Student: The target is a PRC-barrel domain-containing protein from Gloeobacterales, possibly just one domain of it: MLPAIDPLSFPDAAFVGDVLVVDVRGRHLGDVEGVQIKPARGVRAMLGDPLGRRNKPVESGPDRLTLTVAIDFDAYPGDRRLWVQSPAGDSNQLLLTVML

The starting binder is a nanobody, numbered sequentially along its chain: QVQLQESGGGLVQPGGSLRLSCAASGFTISDSKLRWYRQAPGEEREFVAFILIRNGYTNYADSVKGRFTISRDNGKNTLYLQMNSLKPEDTAVYFCVAQIPFSGDSWGQGTQVTVSS

The two are predicted to dock like this:
Amino acid sequence: MLPAIDPLSFPDAAFVGDVLVVDVRGRHLGDVEGVQIKPARGVRAMLGDPLGRRNKPVESGPDRLTLTVAIDFDAYPGDRRLWVQSPAGDSNQLLLTVML
Amino acid sequence: QVQLQESGGGLVQPGGSLRLSCAASGFTISDSKLRWYRQAPGEEREFVAFILIRNGYTNYADSVKGRFTISRDNGKNTLYLQMNSLKPEDTAVYFCVAQIPFSGDSWGQGTQVTVSS
Repeated sequence: MLPAIDPLSFPDAAFVGDVLVVDVRGRHLGDVEGVQIKPARGVRAMLGDPLGRRNKPVESGPDRLTLTVAIDFDAYPGDRRLWVQSPAGDSNQLLLTVML
Repeated sequence: QVQLQESGGGLVQPGGSLRLSCAASGFTISDSKLRWYRQAPGEEREFVAFILIRNGYTNYADSVKGRFTISRDNGKNTLYLQMNSLKPEDTAVYFCVAQIPFSGDSWGQGTQVTVSS
């Protein structure tokens, strides 16, 4: 089954310099092995909380997943699309607007 | 069946106002992320405004701040864009967009706004 994320569990916008640690909700998230964000210039998306910005456990399971999105100070404003990847394929894409 | 229908576009003089509506059917707008985009001829679509579902917090592209207001009426299942102090640079097709739980984007057909003397 393809992974799917509830867009309501993901932020609409972030500002340059932000590091967001987000607990998304969804379906079939238990075997997610990757995350992508495009355009990638000035932004990074990561599974879990590898930057250690939050002092609580990361979530990983069939209906919950922790993601980290880091926005560089010099990132260009505009839309990004984020999705997760599993052996079954890619999730729906989430819109994130990077603002100055 | 998910549908979004924009309306309220038209020809208006600089400094004028228009109110765009986006009627949703097949889903409930209070369960969705809602945004306005616009596209001028020969240009890429650009973000205009969004409204957060839970608290109604709004955000705008710098080019429209102070002139445009996004709002919604959950009872009518309709998203609005009030556009004031219109400029020729605001001429574009305006689209509403919904991200529905566990789904991709749904886009309306667009409504033309033309700001000209």

How does it sit?

Tutor: Every structure and binding outcome here is a computed prediction, not a measurement. In CDR1, binder K33 and R35 both form salt bridges with target D12. R35 also pairs with target D79, which the nanobody's framework Y37 hydrogen-bonds. From CDR2, F50 rests against target D12 and A13. In CDR3, Q99 lies against target P7 and L95, while F102 nestles among target A4, I5, D6, G26 and R27.

Student: Does the binder bind better with F50→L, P101→L, F102→Y and S103→F together?

Tutor: No, it is predicted to bind far worse. This candidate has no reliable modelled placement, so its contacts are unknown. The swaps alter two aromatic contacts, a proline that may shape CDR3, and a serine whose backbone bonds to target N92. None can be blamed individually, and the start remains the working design.

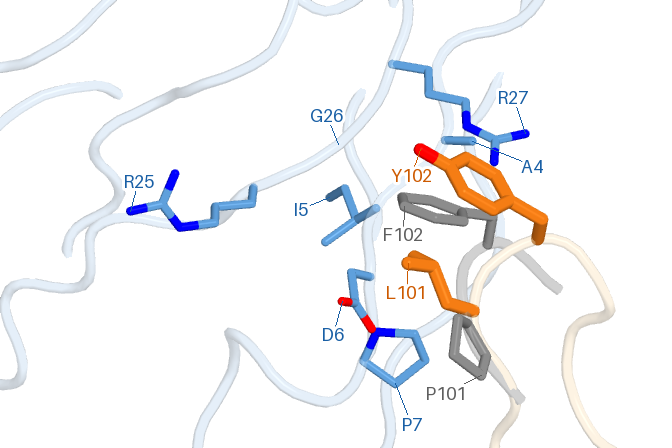
F102→Y and P101→L, laid onto the earlier pose near target A4–P7 and R25–R27, with old side chains gray, new ones orange and target residues blue. In every panel, a dashed line is a polar contact in that particular model; a bond that most other predictions lack is treated as absent in the text.

Student: Rate I29→V, L52→T, I53→A and G104→N as positive, negative or null for affinity.

Tutor: Positive, by prediction, and this becomes the working design. In CDR3, glycine only grazes target N92, whereas asparagine lies against it and hydrogen-bonds the Q93 backbone. That may outweigh the reduced contact of binder 52 and 53 with target D12 and L8, and the bonds binder R35 and Q99 lose to target backbone. Binder 29 makes no lasting contact either way, and no swap is isolated.

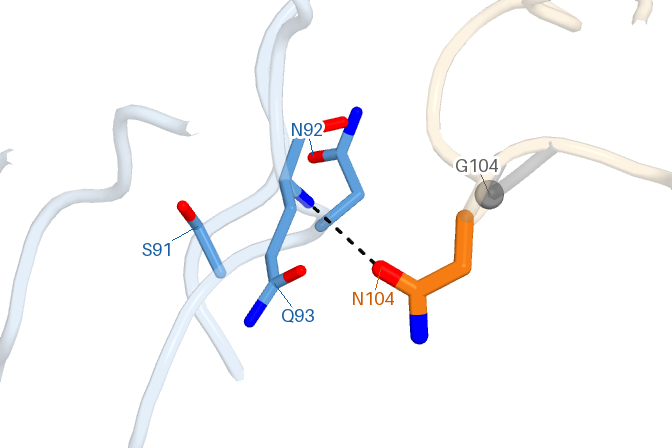
G104→N beside target S91, N92 and Q93.

Student: Could S103→I give a tighter hold?

Tutor: No, the predicted hold is looser, so serine stays. This CDR3 position loses its backbone hydrogen bond to target N92, which isoleucine merely brushes. A branched, greasy side chain may shift the loop out of bonding position.

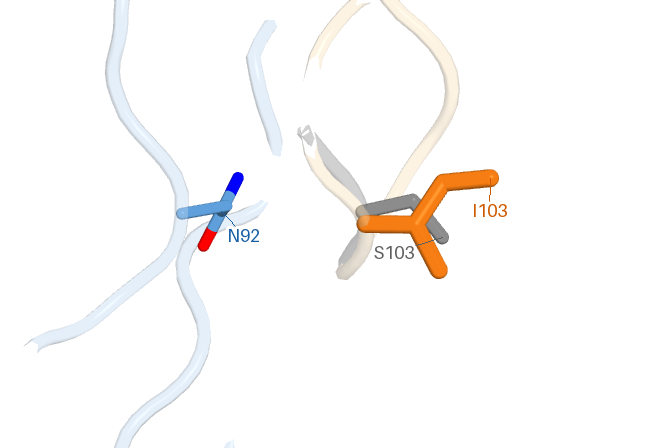
S103→I beside target N92.

Student: Would F102→Y alone tighten or loosen the grip?

Tutor: Neither, in the prediction. Tyrosine keeps the same five target neighbours and the backbone-to-backbone bond with target I5. The ring seems to do the work, with the hydroxyl adding little. Phenylalanine stays.

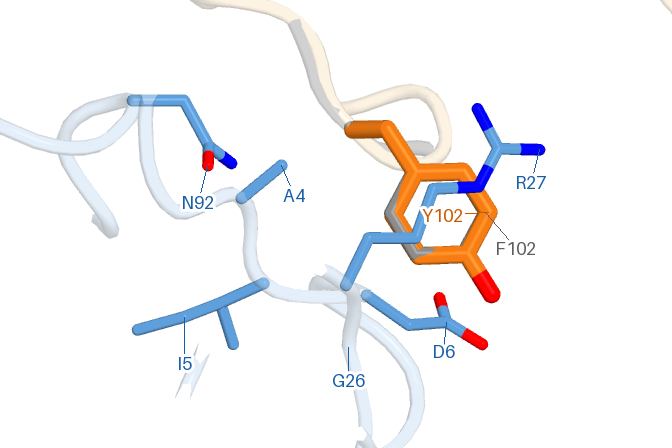
F102→Y among target A4, I5, D6, G26, R27 and N92.

Student: After D31→Y, does the binder attach better?

Tutor: No, it is expected to attach far less well, so the swap is dropped. Either residue at this CDR1 position only skims target L8. Binder Q99 loses the bond it makes to the target L95 backbone in the working design, but the contacts don't explain so large a fall.

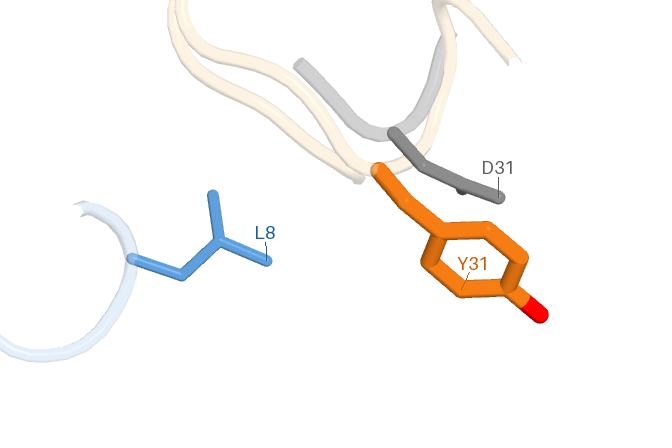
D31→Y near target L8.

Student: Say whether R35→L raises binding.

Tutor: It doesn't; predicted binding falls steeply, and no dependable pose emerges. The binder's arginine pairs with target D79, hydrogen-bonds T97 and the D12 backbone, and lies along L95. Leucine offers neither charge nor side-chain hydrogen bonds, so it probably removes a central anchor. Arginine stays.

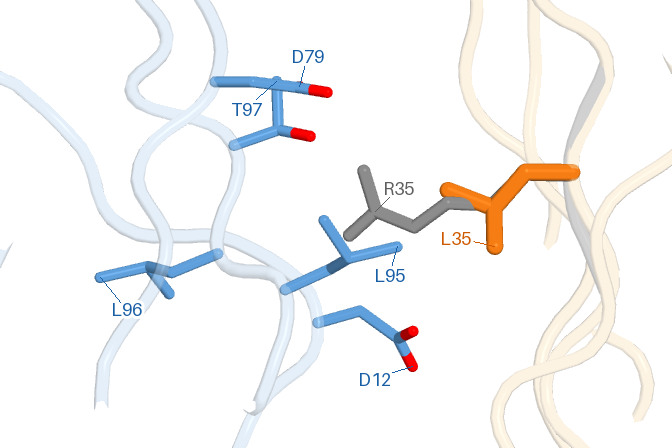
R35→L, laid onto the earlier pose, with target D12, D79, L95, L96 and T97.

Student: Is binding better with K33→R, Q99→E and N104→D?

Tutor: No, it is computed to be worse, and the trio is set aside. Binder R33 keeps lysine's contacts, D104 keeps asparagine's, and both R33 and R35 gain bonds to the target L95 backbone. However, binder E99 puts a negative charge close to target D12. That repulsion is a plausible cause, though it isn't tested alone.

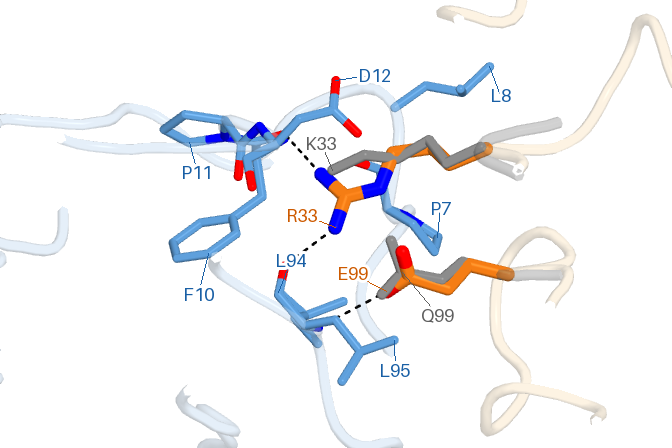
K33→R and Q99→E with target P7, L8, F10, P11, D12, L94 and L95.

Student: How would you rate D31→E, R54→Y and S103→E for affinity?

Tutor: Positive, the prediction says, and all three join the working design. Binder E31 still only grazes target L8, Y54 in CDR2 now brushes it too, and E103 keeps the backbone bond to target N92. These small differences don't explain the gain or show which swap supplies it.

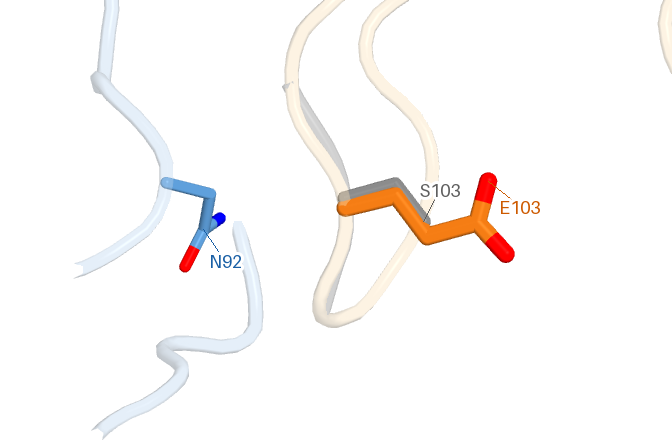
S103→E beside target N92.

Student: Could F102→N strengthen the hold?

Tutor: No, the modelled hold weakens. Asparagine makes only glancing contact with the target patch that the ring covers, and the backbone bond to target I5 disappears. A small polar side chain probably cannot seat the loop there. Phenylalanine stays.

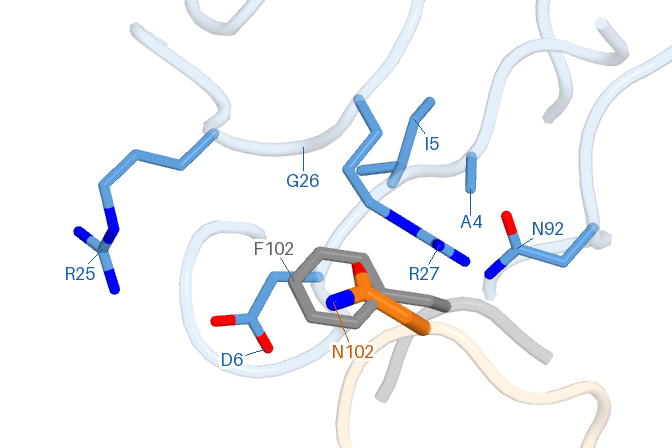
F102→N among target A4–D6, R25–R27 and N92.

Student: Would D105→P tighten the grip or loosen it?

Tutor: Tighten it, according to the prediction, so proline enters the working design. The aspartate at this CDR3 position hardly reaches target Q93, while proline sits against both Q93 and L95. Its nonpolar ring probably suits the leucine, and it may also stiffen the loop.

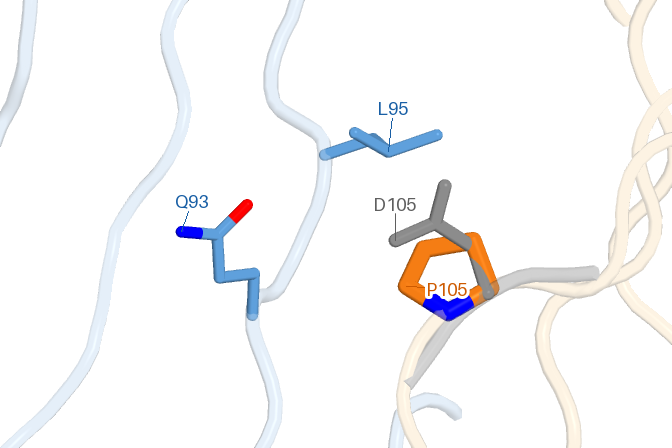
D105→P against target Q93 and L95.

Student: With F102→D, E103→F and N104→Y, does it attach better than before?

Tutor: No, predicted attachment is far poorer, and none is kept. Binder D102 loses the ring's close contacts, and the hydrogen bonds to target I5, N92 and Q93 all go. Binder P105 also leaves target Q93 and L95. New contacts, from binder Y104 to target S91 and binder P101 to target L8, apparently cannot make up for that.

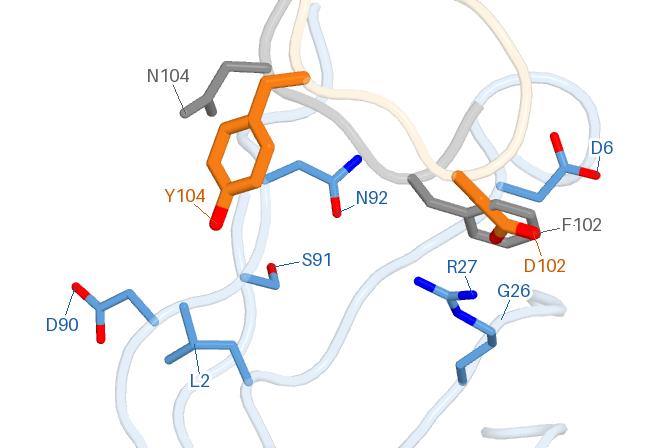
F102→D and N104→Y with target L2, D6, G26, R27 and D90–N92.

Student: Say whether F50→S, Y54→I and I100→V raise binding.

Tutor: They don't; they lower it in the prediction, and are dropped. Binder S50 trades the ring's contact with target D12 and A13 for a hydrogen bond to D12. Binder I54 drifts from target L8 as A53 settles against it, and position 100 still just skims target P7. The lost ring is a reasonable suspect, but unproven.

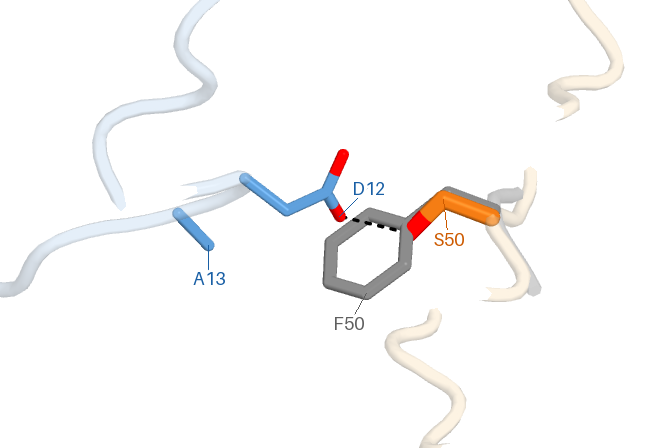
F50→S beside target D12 and A13.

Student: Does it bind better with T52→V, A53→K, Y54→F and F102→L?

Tutor: No, far worse by prediction, so the working design stands. Binder L102 keeps the bond to target I5 but no longer covers G26. In CDR2, K53 gains contact with target L8, F54 loses touch with it, and V52 stays marginal at target D12. Leucine may fill the ring's site less well, but these modest changes leave the size of the drop unexplained.

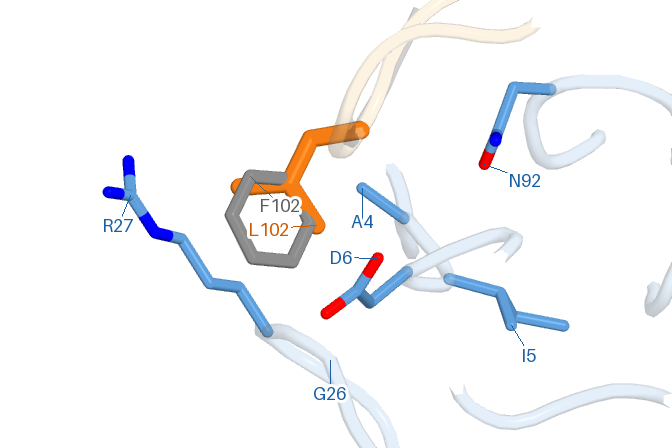
F102→L among target A4, I5, D6, G26, R27 and N92.

Student: Rate Y54→F alone: positive, negative or null?

Tutor: Null, most likely, for predicted affinity. Both rings only brush target L8, so the hydroxyl seems dispensable at this edge of the interface. Tyrosine stays.

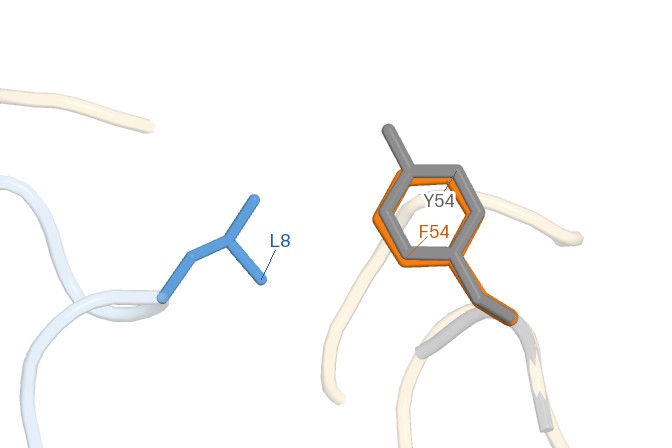
Y54→F near target L8.

Student: Could R35→N, T52→S and I100→V make the hold tighter?

Tutor: No, the computed hold is much looser, and all are discarded. Binder N35 loses arginine's salt bridges to target D12 and D79 and its hydrogen bonds, leaving a faint touch on target L95. Binder 52 and 100 remain marginal, while framework F47 gains contact with target M99. Given the leucine result, position 35 is the likely cause: asparagine is polar, but short and uncharged.

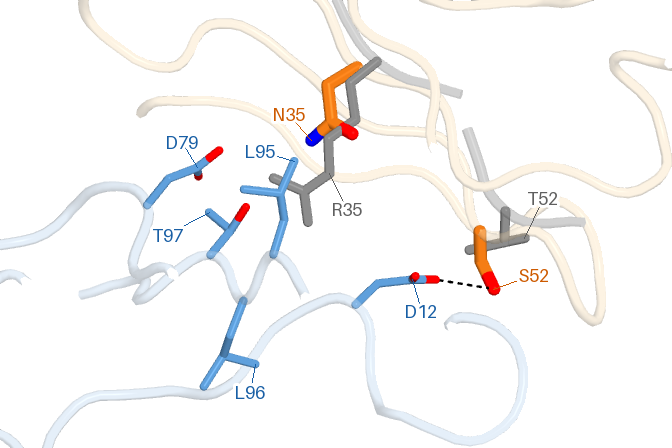
R35→N and T52→S with target D12, D79, L95, L96 and T97.

Student: Would K33→Y, F50→V, T52→R and N104→H tighten or loosen it?

Tutor: Loosen it greatly, the prediction says, so none carries forward. Binder Y33 gives up the salt bridge to target D12 and the bond to the P7 backbone, and V50 loses target A13. Binder R52 gains a bridge to D12, but R35 loses its own, and Q99 loses its bond to target L95. Binder H104 keeps asparagine's contacts, and A53 meets target L8. A positive charge from a new direction seems not to replace the original network.

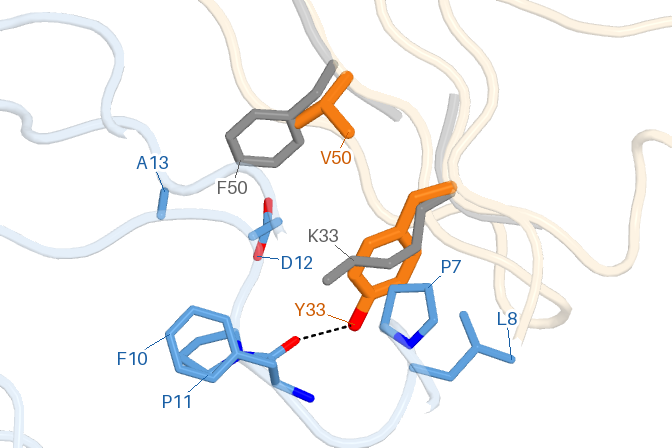
K33→Y and F50→V with target P7, L8 and F10–A13.

Student: After E103→Q, does the binder attach better?

Tutor: No, it is predicted to attach about as before. The backbone bond to target N92 survives, as it does with serine, suggesting that negative charge is unnecessary here. Glutamate stays.

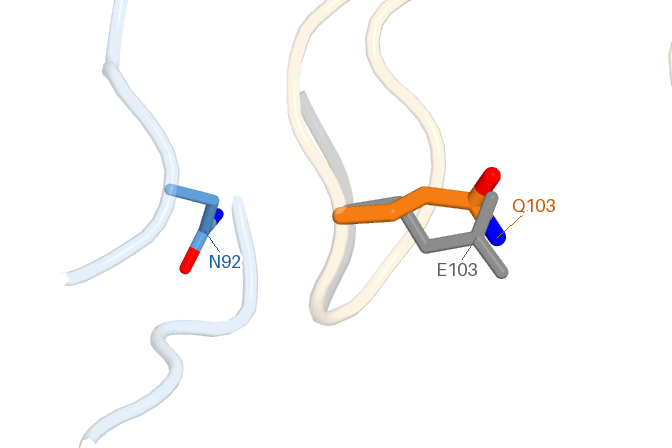
E103→Q beside target N92.

Student: Say whether I100→V alone raises binding.

Tutor: It doesn't; predicted binding is flat. Either side chain at this CDR3 position scarcely meets target P7, so trimming a carbon probably costs little. Isoleucine stays.

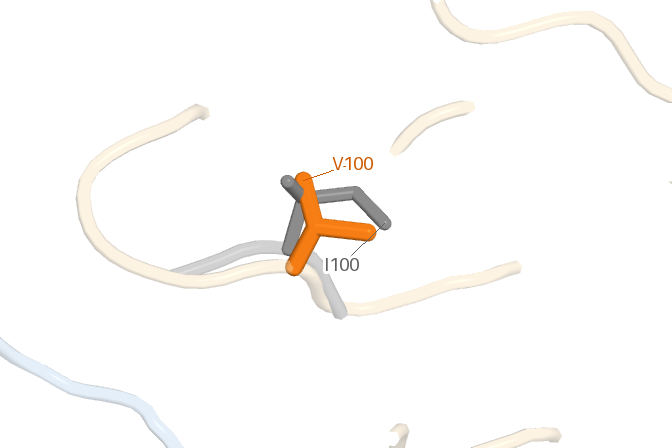
I100→V, with no target residue close enough to be drawn.

Student: Which design comes out best overall?

Tutor: The one carrying I29→V, D31→E, L52→T, I53→A, R54→Y, S103→E, G104→N and D105→P. It has a confidently modelled interface and is predicted to bind far better than the start: QVQLQESGGGLVQPGGSLRLSCAASGFTVSESKLRWYRQAPGEEREFVAFITAYNGYTNYADSVKGRFTISRDNGKNTLYLQMNSLKPEDTAVYFCVAQIPFENPSWGQGTQVTVSS

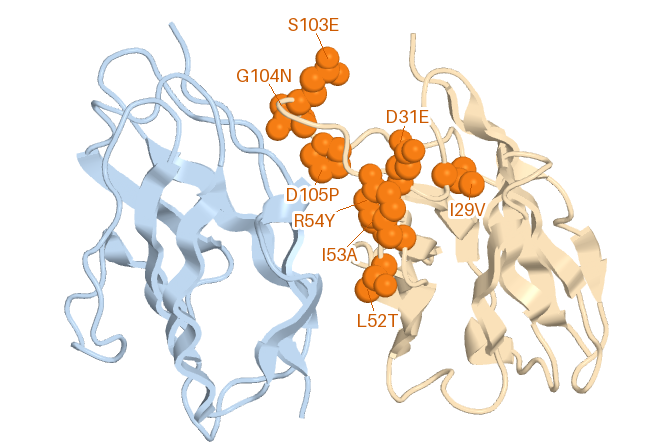
The whole final complex, with the target pale blue, the binder pale orange and side chains that differ from the start as orange spheres.

Student: So what does this target want from a binder?

Tutor: The predictions favor long, positive side chains facing target D12 and D79: arginine at binder 35 and, less directly tested, lysine at 33. They favor an aromatic ring at binder 102, phenylalanine or tyrosine, against target A4–D6, G26 and R27. Along target N92, Q93 and L95, they favor a polar residue at binder 103 that preserves the backbone bond, followed by asparagine at 104 and proline at 105. Binder F50 and Q99 look worth keeping, although they and position 104 only change alongside other swaps. Binder 54 and 100 tolerate conservative changes.

They count against short, uncharged residues at binder 35, small polar ones at 102, bulky hydrophobic ones at 103, tyrosine at 31 and, more tentatively, a negative charge at 99 beside target D12.